# Side-chain swaps in a minibinder against isochorismatase

The target was a bacterial isochorismatase.

Target sequence: MAIPRIASYPLPTAADMPANKVGWTPDPARAVLLVHDMQQYFVDFYDSTQAPVPELLANIKKLIVRCRALGIPVAYTAQPGNQDPKDRALLTDFWGTGLVADPAITDIVAELAPAPIDTVFTKWRYSAFKRSNFESWIKDAGRDQLIICGVYAHIGCLSTALEAFMLDIQPFLVGDALGDFSRDEHLMALNYAAGRCARVATLADMLGALPLPALTPALVRLDVAAQMQLSPDELFDDDNLLLLGLDSIRLMALVERWRALGAEASFVDLAETPTLAAWTSRLCGQREPAHA

Starting binder: SDDDDEEEAEEQIRELEAALEAMQKMFKEEYDALAKSSDDSEDSEEKMKKLMEQMEQFEAYFERRMKQLKRQRDRIRARKAQ

The two are predicted to dock like this:
């Protein structure tokens, strides 16, 4: 028994979202994002040229970009290929033996590929919390909000939201950044969650609640200091930041954040002239171009 | 459109290649800096080990990501040829 071919259906709209029982709002200091099981294997059960896939991928990508820009940690789950029957256990009775260990299908889809700073958890059960360090990863970071997107809404996404609630973590299901087997099952999951365990929101609502800051020289200094675990006052404009200890993983994360805030600099551009003076000039100097 | 999608994939491939080259240079500079230290303390040895682990992690990431982007580009090209 395998996952069935999934018929095209439109993503839920704002009008389709259930009334929420709770008034939770996301906070960049409290939230983490989970991109749930967006592996090529699971997406291939849809016709990727038809609804909901193009919109789903675009919506999840926008959510990832916003979270990175705000310093919200991004995690992924991915089921392993060639699962040992002992580890897969009862899932075989419902779903068969699972996916083969072929990166072409076990990888997260290219459109949503994890960055090196992101964490990828092995997915063993419907809930992302089972047989993983996901709970401690969230709580050790001092966070207690979980934003959920991905597939499939009524199974792993819903199970994860319910368990987060029971762990005192506020789940947010982004209703138009989820995919499911059908519109009916998708809506069933949203209705259950809104009434029992989660805040259900559209992508537009989530982005509106998570506004972007202005990219300024002060913000750049703060961002670099935070990545290096230094006070902003300990950074001098002419220090070589790479020699001072800013590693390439953190630099890539900063580049992604600053690009999301409107910068046009690349990793290579910043690595070639690795000082706050050069970075603030390059990142912030084009803020108010003088044009006729 | 399929033309816009292919261009985006090609741009991502070019950016990834350039980032790999820049990062390899950064790792070499860090490695050389640690190797010039005459201090063979446990702290210096641990930093070298961590640097090598990061280098391996990034090389594996770039290899996997490059293969993925090329598969995506090839899919788009196949669609356009139909």

All structures and changes in binding described here were computed, and none was measured.

## 1. Position 68

The first swap was Q to L at position 68, in binder helix 2. Q68 hydrogen-bonded to the backbone of target I108 and rested on A110. The mutant was predicted to engage the target less tightly than the starting design. It could not be docked reliably, but leucine's side chain cannot hydrogen-bond, which probably mattered against this loop.

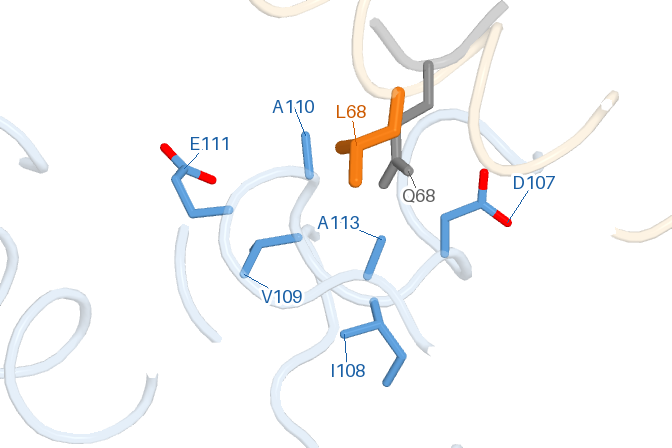
Q to L at position 68, overlaid on the earlier pose near target I108 and A110, with the old side chain gray, the new one orange and target residues blue. Dashes in these pictures mark polar contacts in a single prediction; the text goes by what most predictions agree on, which may be fewer bonds.

## 2. Position 30

Next came E to Q at position 30, in helix 1, where the glutamate had no consistent partner. With this swap, the binder was expected to bind better, and it became the incumbent. Q30 hydrogen-bonded to the backbone of target L242, although binder F62 lost M252 and R65 lost its bond to A110. An amide can donate to a backbone carbonyl, as a carboxylate cannot, which likely explained the gain.

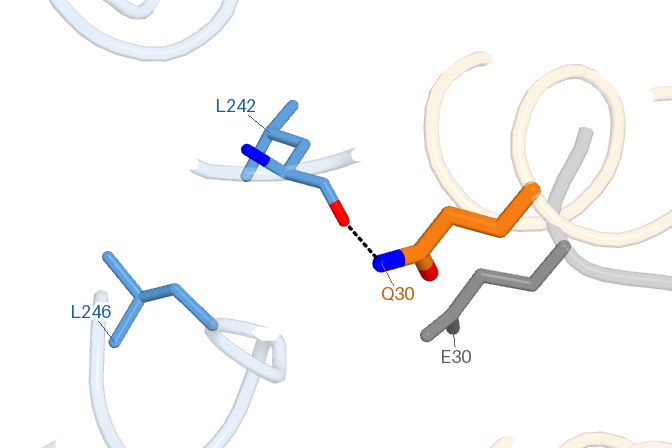
E to Q at position 30, with target L242 and L246.

## 3. Positions 58 and 61

This mutant combined F to W at position 58 with Y to R at position 61. In helix 2, F58 lay against target S248 and M252, and Y61 against P116 and M252. The predicted outcome, relative to the incumbent, was a large loss. No trustworthy pose emerged. Tryptophan may have been too bulky, or arginine a poor substitute for a ring on nonpolar surface, but the two could not be separated.

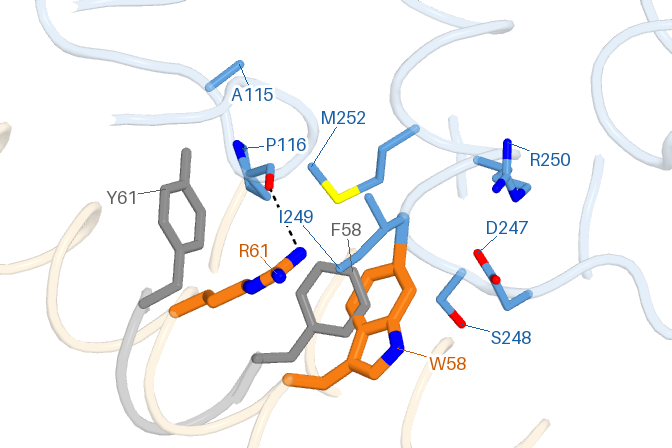
F to W at position 58 and Y to R at position 61, with target P116, S248, I249 and M252.

## 4. Position 19

The swap was A to I at position 19, in helix 1, where alanine only grazed target F267 and V268. Introducing it raised the predicted affinity, and the mutant took over as incumbent. I19 packed against F267, and binder E15 regained its starting salt bridge with R259. The branched side chain presumably filled space that a methyl group left open.

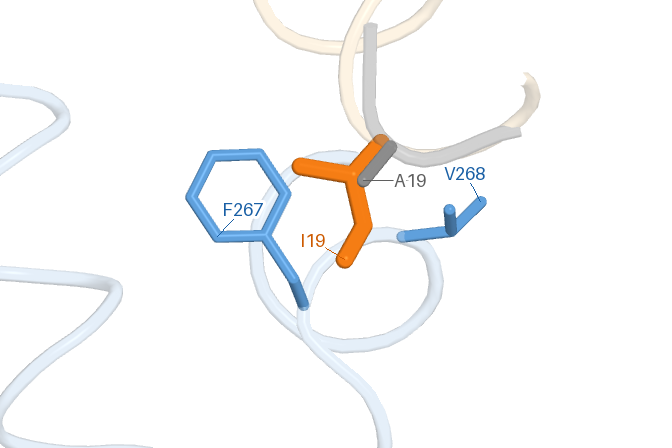
A to I at position 19, with target F267 and V268.

## 5. Position 22

One turn along, the swap was A to D at position 22. A22 sat against target F267 and V268. The mutant was modelled to engage the target far less tightly than the incumbent. D22 kept only V268. Binder I19 left F267, M26 left L242 and the E15 salt bridge broke, though Q72 found a hydrogen bond to E111. A charge on this hydrophobic patch probably unseated helix 1.

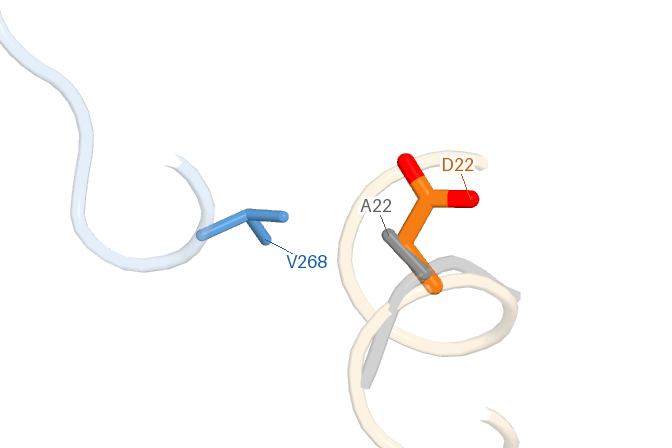
A to D at position 22, with target V268 and the old binder overlaid on the new pose.

## 6. Position 60

Then came A to D at position 60, a helix 2 site with no lasting target contact. The binder was expected to bind about equally well, so the incumbent stayed. D60 found no partner either, suggesting that aspartate was harmless here because it lay outside the interface.

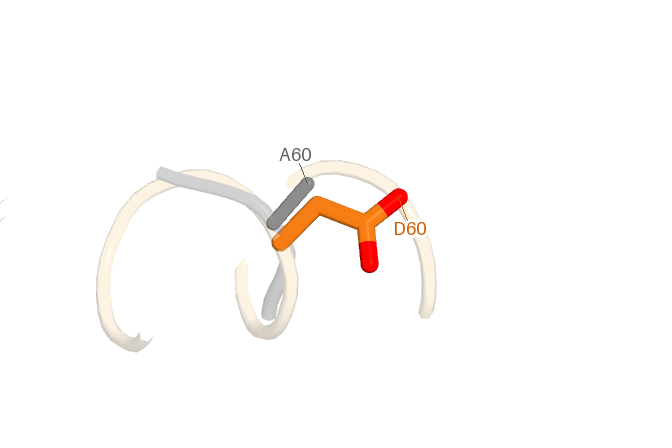
A to D at position 60, with no target residue close enough to draw.

## 7. Position 19

This swap was I to V at position 19, where isoleucine leaned on target F267. The computed outcome was a wash, and isoleucine was kept. V19 still reached F267, and binder R65 recovered its bond to the A110 backbone. Either branched side chain seemed sufficient.

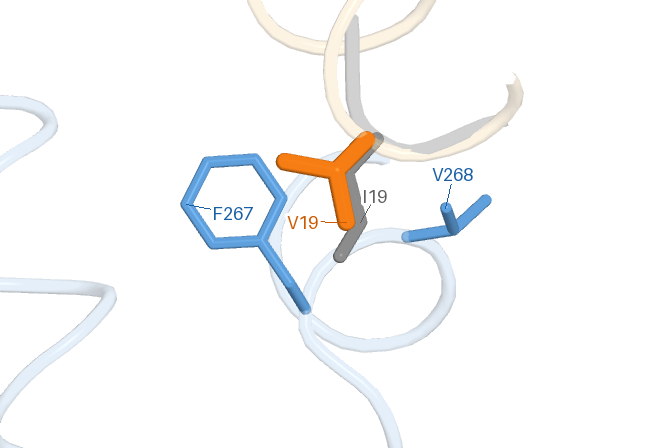
I to V at position 19, with target F267 and V268.

## 8. Position 65

In helix 2, the swap was R to Q at position 65. The arginine lay across A113 in a target loop. Introducing glutamine sharply lowered the predicted affinity. Q65 merely brushed A113 and P114. Arginine's reach or charge may have been needed, though so small a change in contacts hardly explained so large a loss.

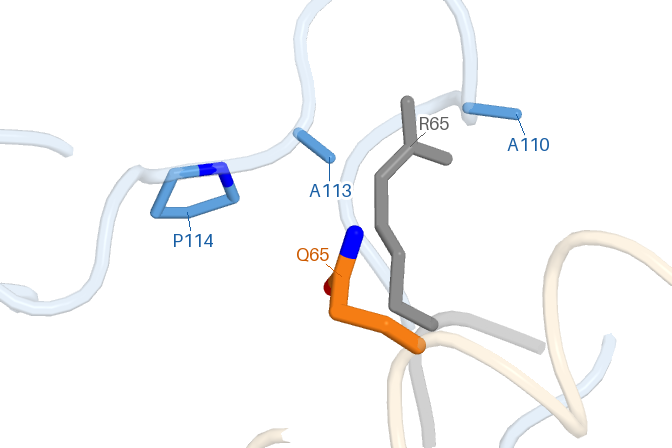
R to Q at position 65, with target A110, A113 and P114.

## 9. Positions 65 and 72

This mutant paired R to K at position 65 with Q to H at position 72. R65 rested on target A113, and Q72 on A110. The pair was predicted to engage the target less tightly than the incumbent. K65 scarcely met A113, while H72 covered A110 and E111. Elsewhere, binder M23 gained M252 and Q54 lost D247. Neither swap was isolated, but lysine's slip resembled glutamine's, hinting that positive charge alone could not replace arginine.

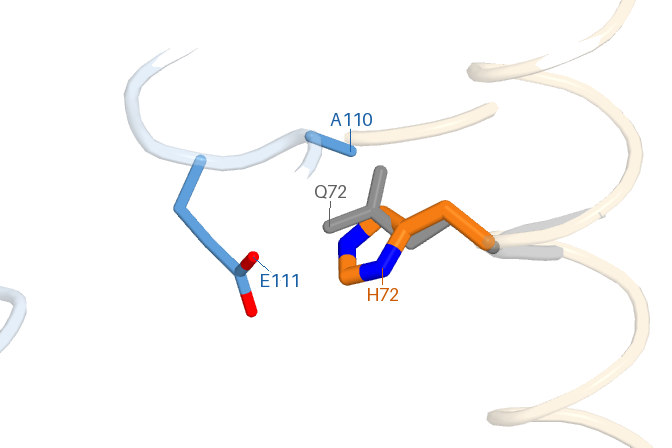
Q to H at position 72, with target A110 and E111.

## 10. Position 26

The next swap was M to I at position 26, in helix 1. M26 nestled among target L242, S248, L251, F267 and A271. With isoleucine, the binder was expected to bind about as well, and methionine stayed. I26 held L242, F267 and A271 but gave up the rest, and binder F58 lost S248. Hydrophobic character apparently mattered more than full reach.

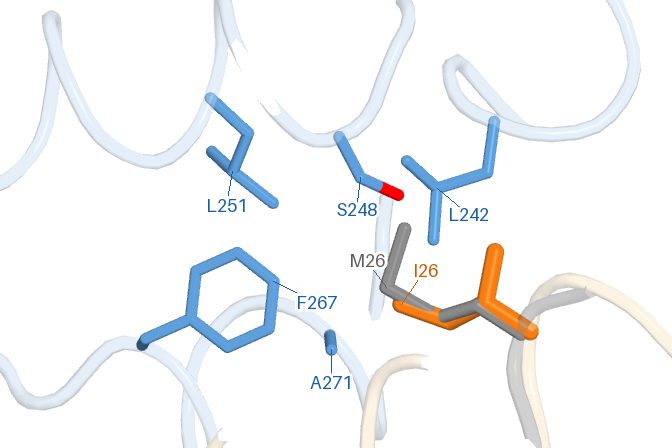
M to I at position 26, with target L242, S248, L251, F267 and A271.

## 11. Position 15

Here the swap was E to W at position 15, whose glutamate formed a salt bridge from helix 1 to target R259. Against the incumbent, the predicted outcome was a loss. W15 settled on S266 instead, and a ring against a small polar residue was probably poor compensation for the charge pair.

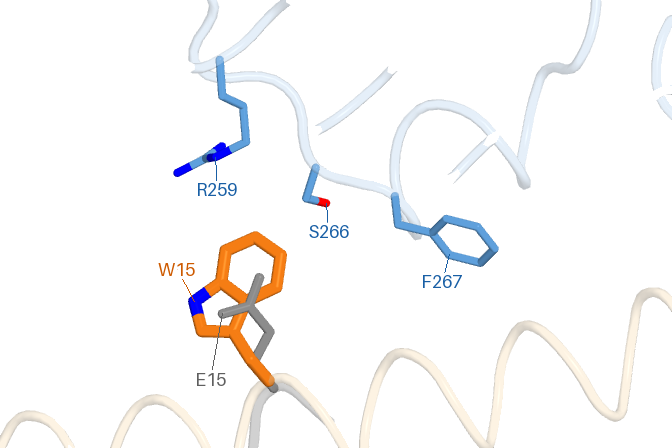
E to W at position 15, with target R259, S266 and F267.

## 12. Positions 29 and 72

This mutant joined E to I at position 29 with Q to H at position 72. E29, in helix 1, only skimmed target L243, and Q72 lay on A110. Introducing both raised the predicted affinity, and both were carried forward. I29 remained at the fringe of L243, while H72 again spanned A110 and E111. Removing a charge beside a leucine may have helped, as may the ring's broader contact, but neither was tested alone.

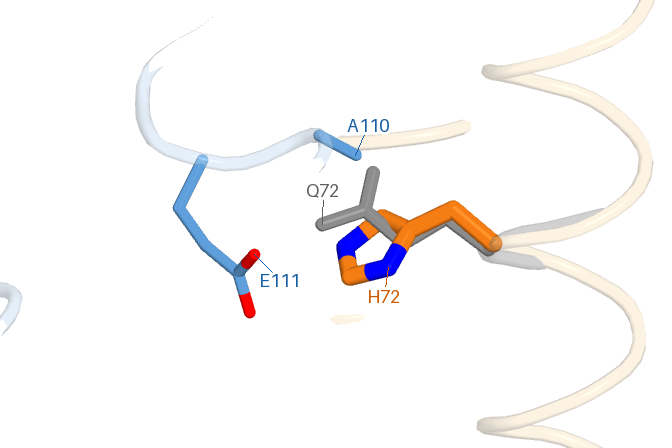
Q to H at position 72, with target A110 and E111.

## 13. Position 58

The swap was F to S at position 58, where the ring pressed on target S248, I249 and M252. The mutant was predicted to engage the target more tightly than the incumbent, and replaced it. S58 touched only I249, and binder A22 lost V268, so the contacts did not explain the gain. Perhaps the site was crowded, which would also fit the loss in the tryptophan-containing double mutant.

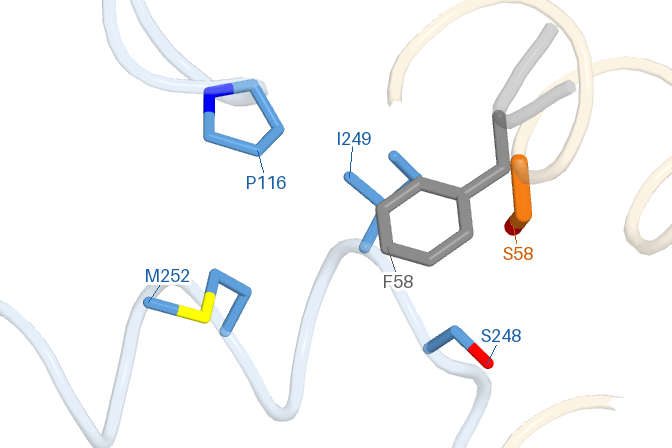
F to S at position 58, with target P116, S248, I249 and M252.

## 14. Position 44

Next was S to G at position 44, in helix 2, where serine made no regular target contact. The binder was expected to bind about equally well, leaving the incumbent in place. G44 also stayed clear of the target, and any added flexibility apparently mattered little.

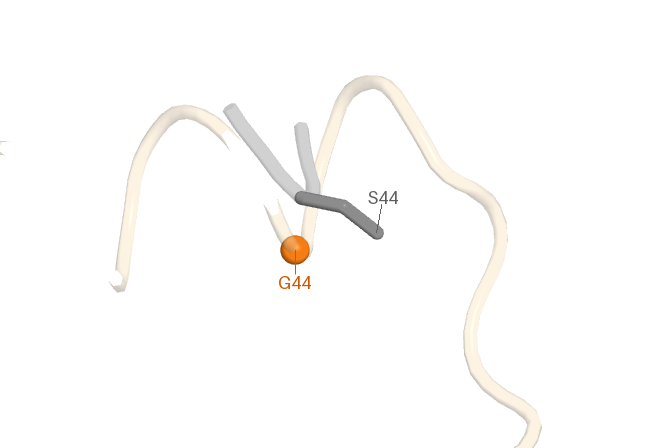
S to G at position 44, with no target residue close enough to draw.

## 15. Position 7

The swap was E to A at position 7, early in helix 1, where glutamate had no stable target partner. The computed outcome was a wash, and the incumbent remained. A7 had no partner either, so this charge seemed incidental to the interface.

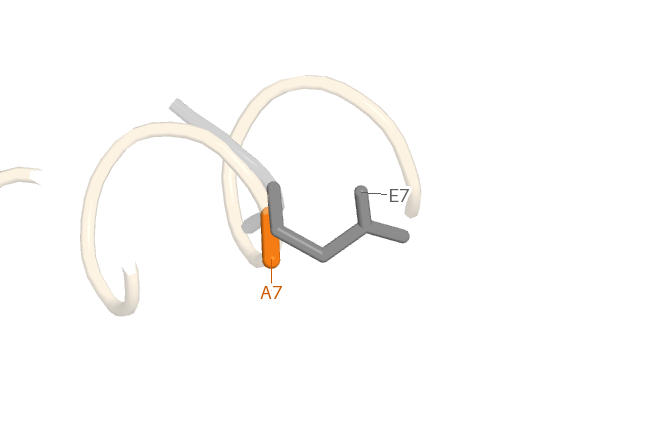
E to A at position 7, with no target residue close enough to draw.

## 16. Position 19

This mutant carried I to Y at position 19, where isoleucine packed against target F267. Introducing it greatly lowered the predicted affinity. Y19 reached M252 as well as F267, and binder A22 regained V268, but M23 came off F267. Tyrosine probably overfilled a space that alanine underfilled and isoleucine or valine suited.

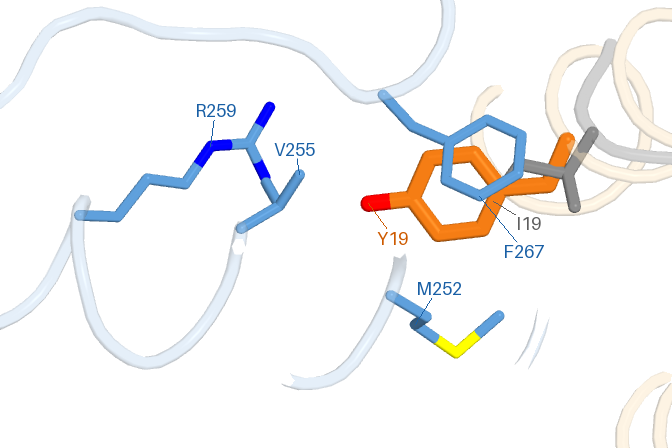
I to Y at position 19, with target M252, V255, R259 and F267.

## What this target wants

The best design was mutant 13, carrying I19, I29, Q30, S58 and H72. It had a confidently modelled interface and was predicted to bind far better than the starting design.

Final binder: SDDDDEEEAEEQIRELEAILEAMQKMFKIQYDALAKSSDDSEDSEEKMKKLMEQMEQSEAYFERRMKQLKRHRDRIRARKAQ

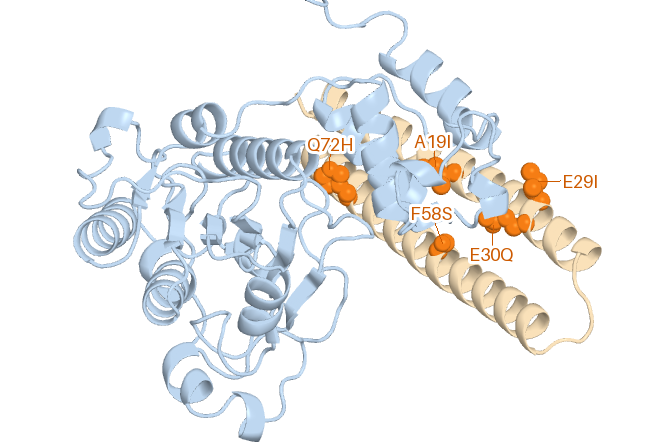
The final complex, with the target pale blue, the binder pale orange and side chains that differ from the start as orange spheres.

On binder helix 1, the predictions favored nonpolar side chains around target F267: isoleucine or valine at 19, alanine over aspartate at 22, and methionine or isoleucine at 26. Binder M23 shared this patch but was never varied. At its edges, they favored glutamate at 15 for target R259, and glutamine at 30 for the backbone of L242 and L246.

On helix 2, they favored serine over phenylalanine at 58, arginine at 65 against target A113, and glutamine at 68 for the I108 backbone. Binder Y61 and F62 packed on target P116 and M252, respectively, while R64 and R71 paired with D107, and R75 with D44, though none was tested singly. The binder's I29 and H72 were supported only as a pair.

The predictions argued against charge on the F267 patch, a large aromatic at 19 or 58, shortening R65, and trading the polar contacts at 15 or 68 for hydrophobic ones. Swaps away from the interface, at 7, 44 and 60, made little predicted difference.